# Side-chain substitutions in an antibody Fv against an HTH LytTR-type domain

A surface that mixes hydrocarbon with charges of both signs requires a binder to cover nonpolar side chains while leaving the neighboring polar groups paired or solvated. Such a site was addressed here on an HTH LytTR-type domain-containing protein from Halalkalibacterium halodurans. All structures and effects on binding were computational estimates, and none was tested experimentally.

Target sequence: MKIPAVDSKGNVTLIDHEDILYIVTKIEKVYIHTADEACTPVRTLKEFESLLAQYGFERLDKSNVTNIGQIKYFDRRRRVAYFDKDKKGKWVGVSRRNMQKIRDQWFY

Starting Fv: VH: QVQLVQSGAEVKKPGSSVKVSCKASGGNIGYLLYSWVRQAPGQGLEWMGGIFNGLGLRNYAQKFQGRVTITADESSAYMELSSLRSEDTAVYYCATINLFSPESDIMYWGQGTLVTVSS VL: DIQMTQSPSTLSASVGDRVTITCRASQNIRNNLAWYQQKPGKAPNLLIYKISRLHTGVPSRFSGSGSGTEFTLTISSLQPDDLATYYCQQLDFITTFGQGTKVEVK

Predicted structure:
Amino acid sequence: MKIPAVDSKGNVTLIDHEDILYIVTKIEKVYIHTADEACTPVRTLKEFESLLAQYGFERLDKSNVTNIGQIKYFDRRRRVAYFDKDKKGKWVGVSRRNMQKIRDQWFY
Amino acid sequence: QVQLVQSGAEVKKPGSSVKVSCKASGGNIGYLLYSWVRQAPGQGLEWMGGIFNGLGLRNYAQKFQGRVTITADESSAYMELSSLRSEDTAVYYCATINLFSPESDIMYWGQGTLVTVSS
Amino acid sequence: DIQMTQSPSTLSASVGDRVTITCRASQNIRNNLAWYQQKPGKAPNLLIYKISRLHTGVPSRFSGSGSGTEFTLTISSLQPDDLATYYCQQLDFITTFGQGTKVEVK
């Protein structure tokens, strides 16, 4: 699935859902995060939750829709999920009510 | 499947403008990205610009900036090229991608519109 | 803007030959690569998308490979119907094409 968005340089681009790590809202703006970019889409977080559910995206708190298949590590103490094993890259928060979506393999 | 039907061939004089239309029909007409691509005789394919239907997102190739205007409505896209020169003689294609869908990696093409610019 | 460079520009081959056409992108385009066949007077016809996926109705003698910046279209056994010009495409909102490869029969 290709999604139109504006990249960090202001150019309109097409994002493949396979390249999305997570989608968040910050200060009433929506951002699509890939490994190296934060892009601004033309859709709401709720619309992305519906559109991307078939591809294994789930809401991990009220402010994100996350590609579960891209999670590499979970910090239990801080309740954050990382997309790299080094824990130096991008991350998302996980609400207490969504902890059941976290897999054991991500703790190690 | 989306089908694209373009307006008919045109003969234009230098300095005038041409507006080519592209009507989308069939399939799941939803969130279409329209692209305009031209091909001069014996030459390759050249992207001119595109528009995402209904949201006003558009971009033009730098070569055509200032001479091309691309617009769209519910089921159609339009390309207007102004200040025509003889080197603008080409077949003009519209092409589309149905965004937000599993088919968004497949571009569908219209039949092409020959625009001839001559004195 | 992303530049797509095709080689060769013209290719002469015999029926039954294995034909290879290459396409190079000026930067990483991930898997956003398509191949088209075009015959005179016709719109481009999609052969392959996402590097290696055959479009519906495309004969299995066509295959695609590559990654990142370098891509290959292969025709395993050239047929007379394959005489055409072939284009690679980087698929994005701003989309760009290779210069084309004209395939002729000896």

Residues were numbered sequentially along each chain, without an antibody numbering scheme. Antibody residues are marked VH or VL, and unmarked residues belong to the target.

The site centered on strands bearing Pro4, Val12 and Leu14, bordered by basic Lys2 and Arg43 and acidic Asp16, Glu18 and Asp19. In the starting model, CDR-H3 lay against the target's N-terminal segment, CDR-L3 met Val12 through Leu14, and CDR-L1 and CDR-L2 faced the acidic edge. Each mutant was built from and compared with the working design, the best sequence up to that point.

## VH S104T + VL F93Q

Per the model, VH S104T + VL F93Q probably lowered affinity, and the pair was discarded. VH Ser104 had hydrogen-bonded to the Lys2 backbone, while VL Phe93 had covered Val12 and Leu14. The mutant could not be placed reliably on the target. Either crowding by the threonine methyl or a polar amide on the nonpolar patch could have been responsible.

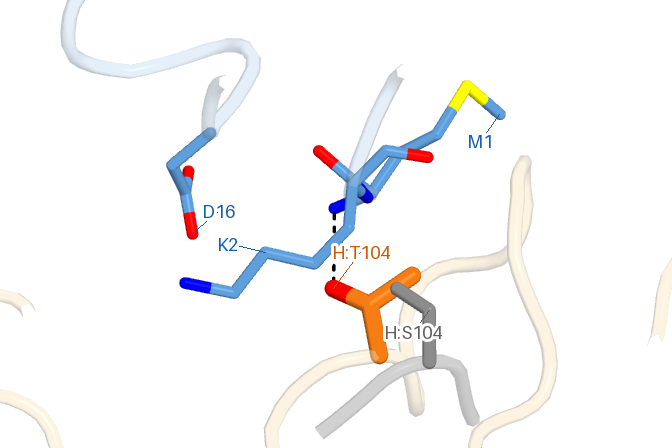
VH S104T near Met1, Lys2 and Asp16, with the old side chain in gray, the new one in orange and target residues in blue. Throughout, dashed lines are the polar contacts of just the one model drawn; the text goes by what most predictions agree on, which may be fewer bonds.

## VH F52W + VL F93N

As a result of VH F52W + VL F93N, predicted affinity decreased. VH Phe52 in CDR-H2 had rested on Pro4, and VL Phe93 on Val12 and Leu14. The model offered no dependable arrangement for the mutant. Asparagine would cover aliphatic side chains poorly, but the larger indole might also have fitted badly against the proline.

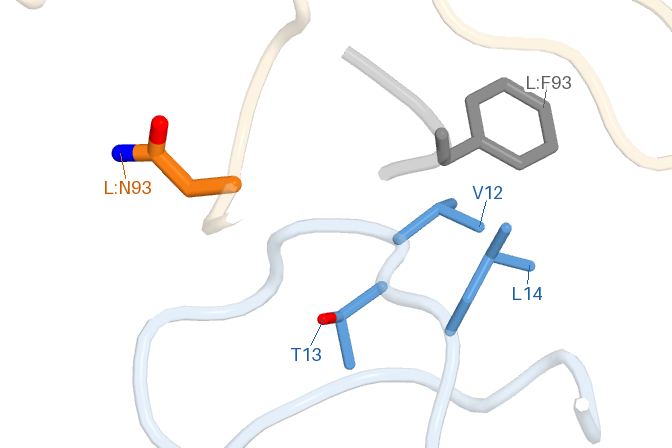
VL F93N near Val12, Thr13 and Leu14, with the mutant superimposed on the earlier design's pose.

## VH D105L

When VH D105L was introduced into the working design, modeled binding was weakened. The CDR-H3 aspartate had formed a salt bridge with Lys2 while lying close to the like-charged Asp16. Although the mutant's position was uncertain, leucine could provide neither interaction, suggesting that pairing with the lysine was worth more than relief from the repulsion.

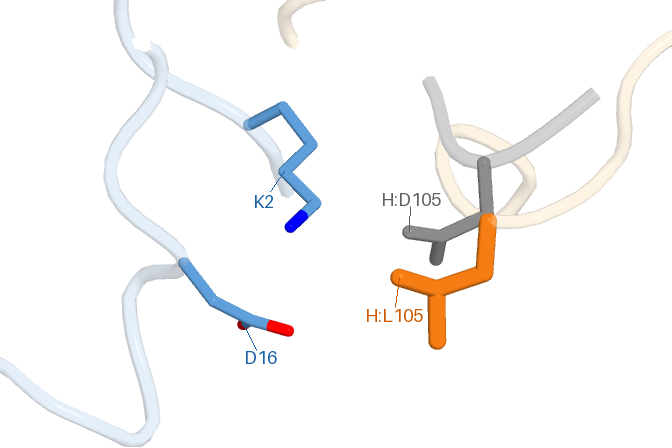
VH D105L beside Lys2 and Asp16.

## VH F52L + VH L55V

Between the working design and VH F52L + VH L55V, neither was predicted to be clearly the better binder. These CDR-H2 positions had contacted Pro4 and Val42, respectively, and both stayed hydrophobic while becoming smaller. Some tolerance of size was possible, but no trustworthy geometry supported that reading. The starting sequence remained the working design.

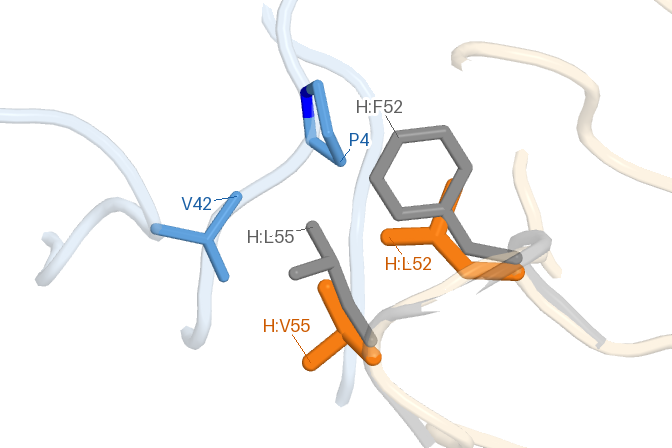
VH F52L and VH L55V with Pro4 and Val42.

## VH L55E + VH S101V

The VH L55E + VH S101V mutant showed improved predicted binding and became the working design. VH Glu55 kept the Val42 contact made by leucine and added a salt bridge to Arg43. VH Val101, like the serine before it, only grazed Met1 and Lys2, though it also brushed Tyr55 of the target. Elsewhere, VH Leu57 reached Val42 and VH Leu99 lost contact with Leu14.

Glutamate plausibly suited this boundary because its methylenes could lie against valine while its carboxylate met arginine. Its contribution was not separated from that of VH S101V.

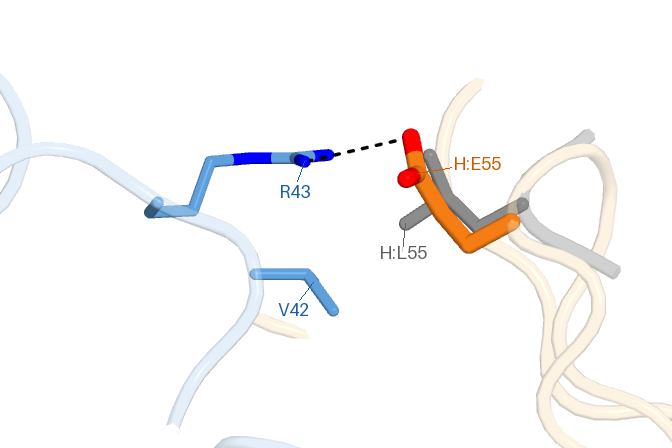
VH L55E beside Val42 and Arg43.

## VH L33A + VH F100P

Following VH L33A + VH F100P, the target was expected to be bound far more weakly. VH Leu33 in CDR-H1 had contacted Leu14. VH Phe100 in CDR-H3 had nestled among Ile3, Pro4, Arg43 and Leu51 and shared a main-chain hydrogen bond with Lys2. No convincing complex emerged. Both mutations removed nonpolar bulk, and proline also lacks an amide hydrogen and constrains the backbone, so several causes were plausible.

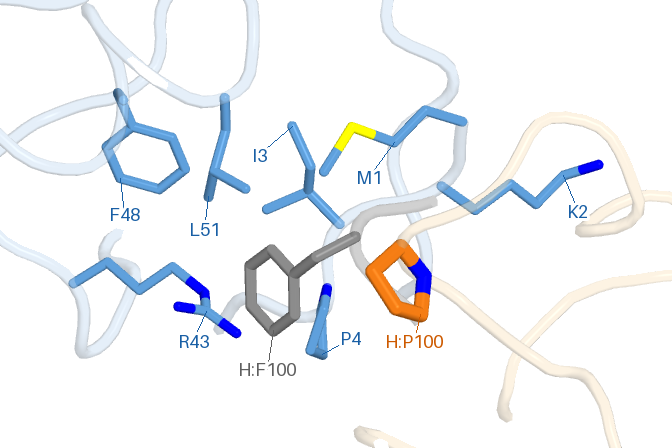
VH F100P among Lys2, Ile3, Pro4, Arg43, Phe48 and Leu51.

## VL R53H

Per the model, VL R53H probably left affinity about the same, and it was not adopted. The CDR-L2 arginine had only skimmed Glu18, and histidine made no persistent contact. An unfavorable approach of VL Lys50 to Lys2 also disappeared, without evident benefit. The position appeared too peripheral for its charge to matter much.

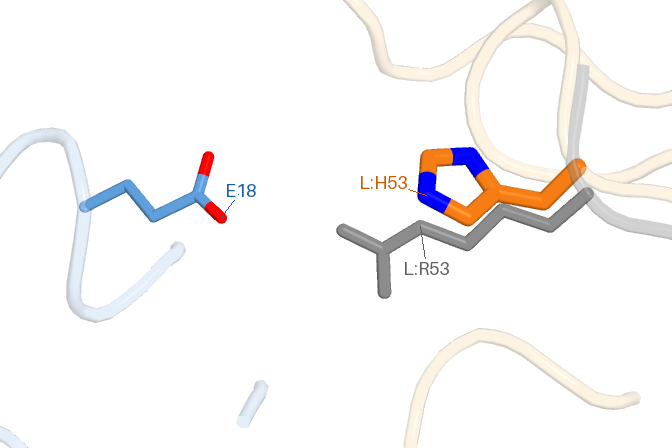
VL R53H near Glu18.

## VH L99F + VH S104P

With VH L99F + VH S104P, computed affinity fell sharply. VH Leu99 had lain against Lys2 and Pro4, while VH Ser104 had touched Met1 and Lys2 and hydrogen-bonded to the Lys2 backbone. The mutant's binding mode was unresolved. A bulkier ring at the first position, or loss of the hydroxyl and backbone freedom at the second, could have disturbed the fit of CDR-H3.

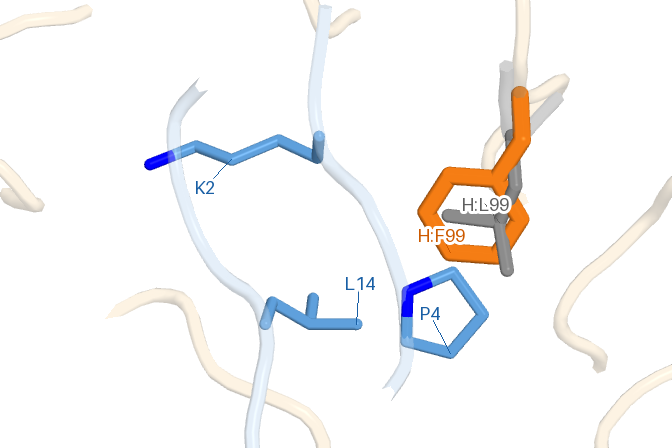
VH L99F near Lys2, Pro4 and Leu14.

## VH D105K + VL F93V

Introducing VH D105K + VL F93V greatly weakened predicted binding. VH Asp105 had paired with Lys2, and VL Phe93 had spanned Val12, Thr13 and Leu14. The model did not settle on a placement for the mutant. Charge reversal would oppose Lys2, even if it complemented Asp16, and valine would cover less of the strand.

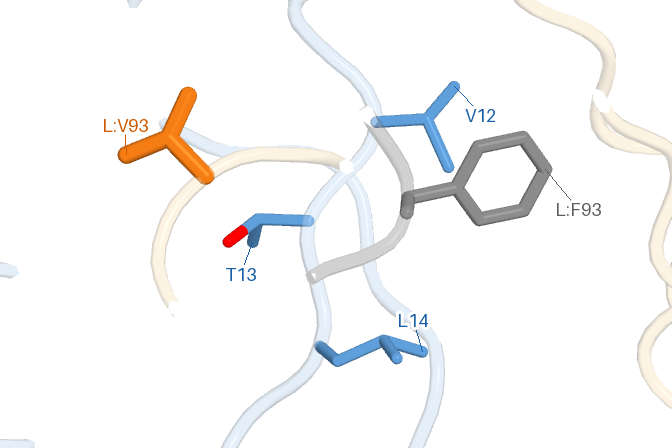
VL F93V near Val12, Thr13 and Leu14, with the mutant superimposed on the earlier design's pose.

## VL F93V

Of the working design and the VL F93V mutant, the working design was the better predicted binder. Valine contacted Asn11 instead of Val12 through Leu14, and CDR-L3 engaged the strand differently. VL Asp92 traded its original hydrogen bonds to Thr13 and Leu14 for a backbone-mediated bond to Thr13. VL Ile94 gained packing and a main-chain bond with Val12, which VH Leu57 no longer touched.

These new contacts apparently did not replace the broad coverage of the phenyl ring. The loss was smaller than in the preceding double mutant, implying that VH D105K had carried its own penalty.

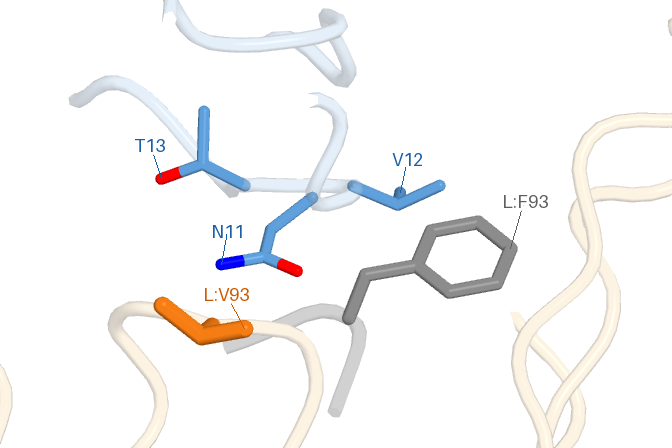
VL F93V near Asn11, Val12 and Thr13, with the earlier binder superimposed on the new pose.

## VL R30K

The VL R30K mutant showed stronger modeled binding and was carried forward. Lysine in CDR-L1 preserved the packing and salt bridge that arginine had made with Asp19. VH Leu99 regained Leu14, whereas VH Leu57 lost Val42 and VL Phe93 lost Thr13. These small shifts did not clearly explain the gain.

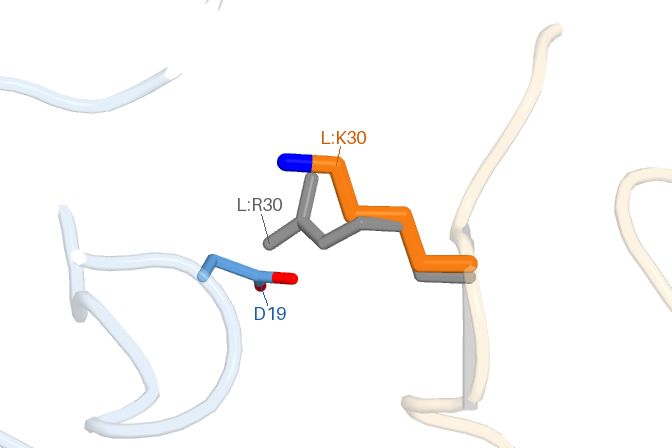
VL R30K beside Asp19.

## VH L99A + VH F100W

Following VH L99A + VH F100W, predicted binding was much poorer than that of the working design. VH Leu99 had contacted Lys2, Pro4 and Leu14, next to VH Phe100 on Ile3, Pro4, Arg43 and Leu51. The mutant yielded no credible bound structure. Alanine could have left a cavity and tryptophan could have overfilled the adjacent space, but the effects were not separable.

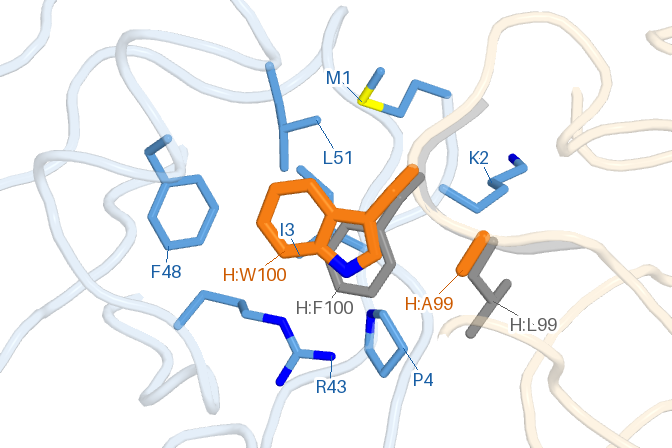
VH L99A and VH F100W near Lys2, Ile3, Pro4, Arg43, Phe48 and Leu51.

## VH S104F

Per the model, VH S104F probably lowered affinity substantially. Phenylalanine still touched Met1 and Lys2 and extended to Asp16, but the serine's hydrogen bond to the Lys2 backbone was gone. VH Phe100 also lost its main-chain bond to Lys2 and its contact with Arg43.

Added packing, including VH Phe100 on Met1 and VH Leu57 on Val42, did not compensate, nor did relief of the repulsion between VH Asp105 and Asp16. A small hydroxyl side chain probably allowed the close approach needed for backbone pairing.

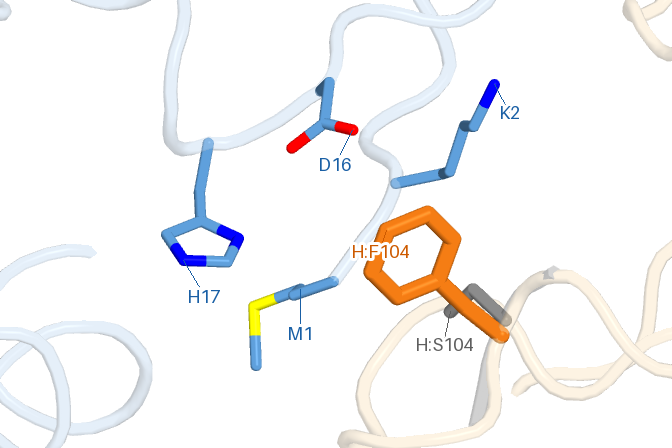
VH S104F near Met1, Lys2, Asp16 and His17.

## VH L57I + VH L99I

As a result of VH L57I + VH L99I, predicted affinity dropped steeply. VH Ile57 retained Val12 but exchanged Pro4 for Val42, and VH Ile99 retained Lys2 and Pro4 but lost Leu14. Since isoleucine and leucine are isomers, the penalty probably reflected shape, with branching moved next to the backbone. The modest contact changes neither accounted for its size nor singled out one position.

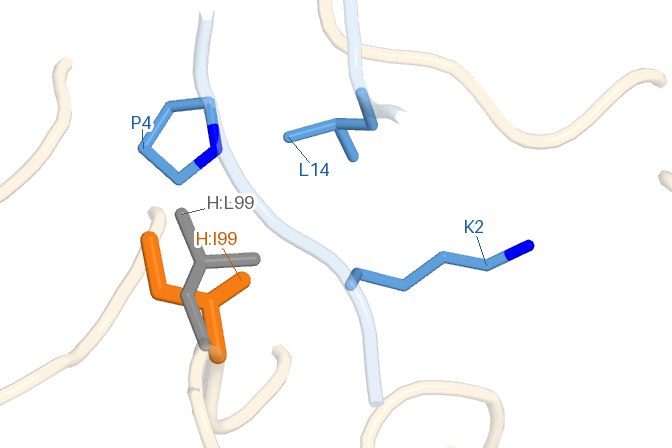
VH L99I near Lys2, Pro4 and Leu14.

## VH F100I

When VH F100I was placed in the working design, computed binding was weakened. Isoleucine gave up the ring's contacts with Ile3, Pro4, Arg43 and Leu51, instead touching Met1 and making a backbone-mediated hydrogen bond to Tyr55 of the target. The main-chain bond with Lys2 passed to VH Leu99. VH Ser104 and VL Asn32 lost their hydrogen bonds to Lys2, and VL Lys50 lost its salt bridge to Glu18. Hydrophobicity alone thus seemed insufficient, and the flat ring may have kept the surrounding polar contacts aligned.

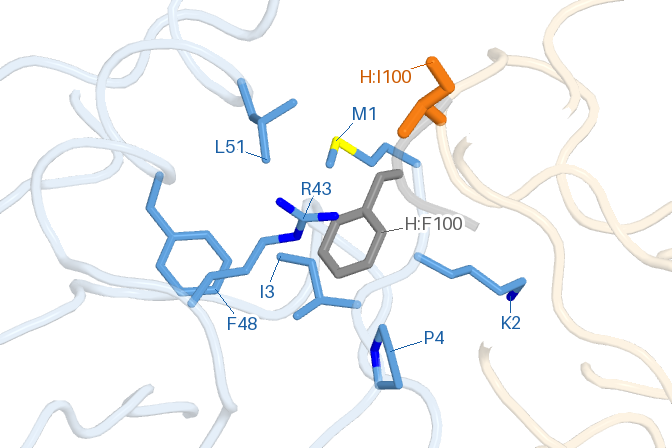
VH F100I near Met1, Lys2, Ile3, Pro4, Arg43 and Leu51.

## VH Y31L + VH G54A

Of the working design and VH Y31L + VH G54A, the mutant was the better predicted binder, and both mutations were kept. VH position 31 in CDR-H1 only brushed Arg43 as either tyrosine or leucine, and VH position 54 in CDR-H2 made no lasting contact before or after. The contacts therefore offered no explanation, although alanine might have reduced loop flexibility.

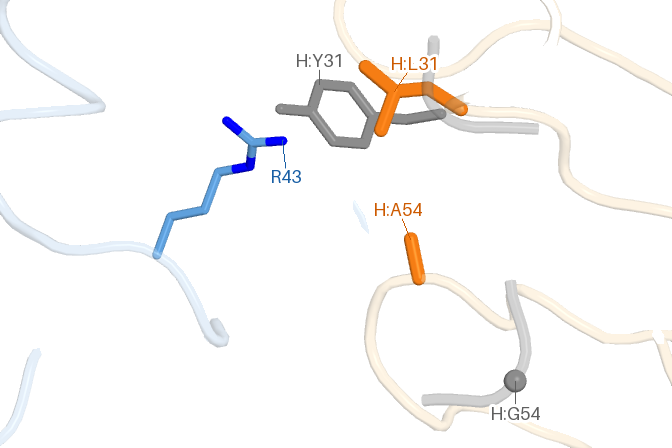
VH Y31L and VH G54A, shown with Arg43.

## VH R58K + VH F100Y

The VH R58K + VH F100Y mutant showed improved binding in the model and became the working design. VH Lys58 in CDR-H2 lightly touched Val12, where arginine had made no stable contact. VH Tyr100 reproduced the phenylalanine's packing on Ile3, Pro4, Arg43 and Leu51 and its main-chain bond with Lys2. The site evidently accommodated a phenol, but no new hydrogen bond appeared, and the gain could not be assigned to either mutation.

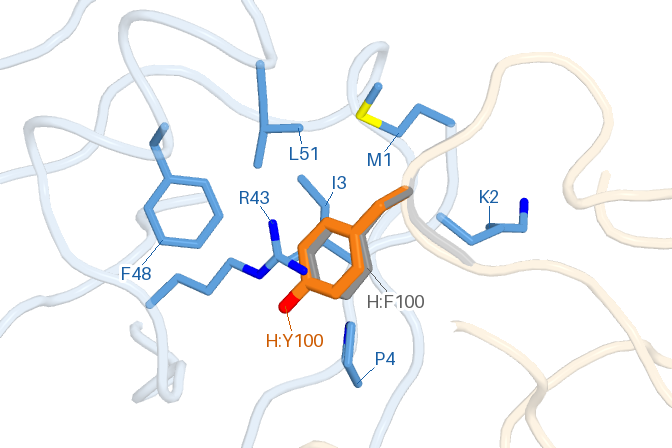
VH F100Y among Lys2, Ile3, Pro4, Arg43, Phe48 and Leu51.

## VH L99D + VH V101L

Following VH L99D + VH V101L, the target was predicted to be bound far less well, and the working design was retained. VH Leu99 had covered Pro4 and Leu14, whereas VH Val101 had made only glancing contact with Met1 and Lys2. The mutant's orientation remained uncertain. Desolvating a carboxylate against nonpolar residues was a likely cost, though an effect of the larger leucine was not excluded.

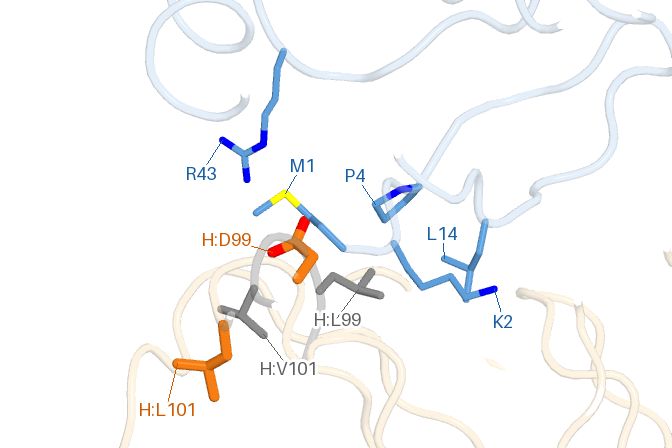
VH L99D and VH V101L near Met1, Lys2, Pro4, Leu14 and Arg43.

## Final design and requirements of the site

The best design combined VH Y31L + G54A + L55E + R58K + F100Y + S101V with VL R30K. It was predicted to bind far better than the starting Fv, and its interface was modeled with confidence.

Final Fv: VH: QVQLVQSGAEVKKPGSSVKVSCKASGGNIGLLLYSWVRQAPGQGLEWMGGIFNAEGLKNYAQKFQGRVTITADESSAYMELSSLRSEDTAVYYCATINLYVPESDIMYWGQGTLVTVSS VL: DIQMTQSPSTLSASVGDRVTITCRASQNIKNNLAWYQQKPGKAPNLLIYKISRLHTGVPSRFSGSGSGTEFTLTISSLQPDDLATYYCQQLDFITTFGQGTKVEVK

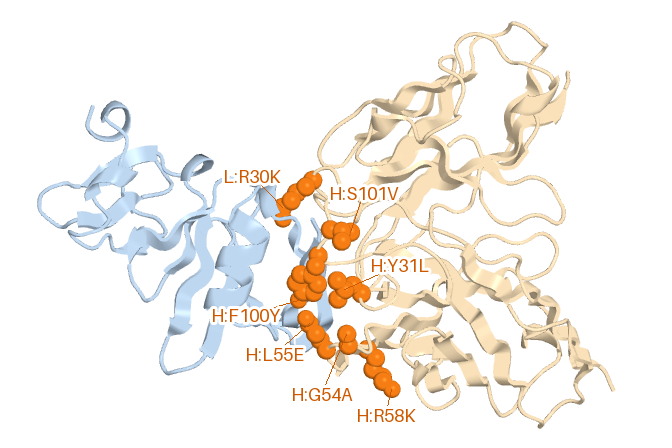
The final complex, with the target in pale blue, the Fv in pale orange and side chains that differ from the start as orange spheres.

The predictions favored a closely fitted nonpolar center. VH position 100 was best served by phenylalanine or tyrosine against Ile3, Pro4, Arg43 and Leu51, and VL position 93 by phenylalanine over Val12 and Leu14. VH Leu33, VH Phe52, VH Leu57 and VH Leu99 completed this surface. Every replacement of VH Leu99 accompanied a large predicted loss, although always alongside another mutation.

Around that center, the models favored satisfying Lys2 with the VH Tyr100 backbone, a small hydroxyl at VH Ser104, a carboxylate at VH Asp105 and an amide at VL Asn32. The preferred design also set VH Glu55 against Val42 and Arg43, VL Lys30 against Asp19, and VL Lys50 against Asp16 and Glu18, with VL Asp92 hydrogen-bonded to Thr13 and Leu14.

The predictions argued against bulk at VH position 104, loss or reversal of the charge at VH position 105, and branched aliphatic replacements for the rings at VH position 100 and VL position 93. With less certainty, because the mutations were paired, they also disfavored proline in CDR-H3 and polar side chains over Pro4, Val12 and Leu14.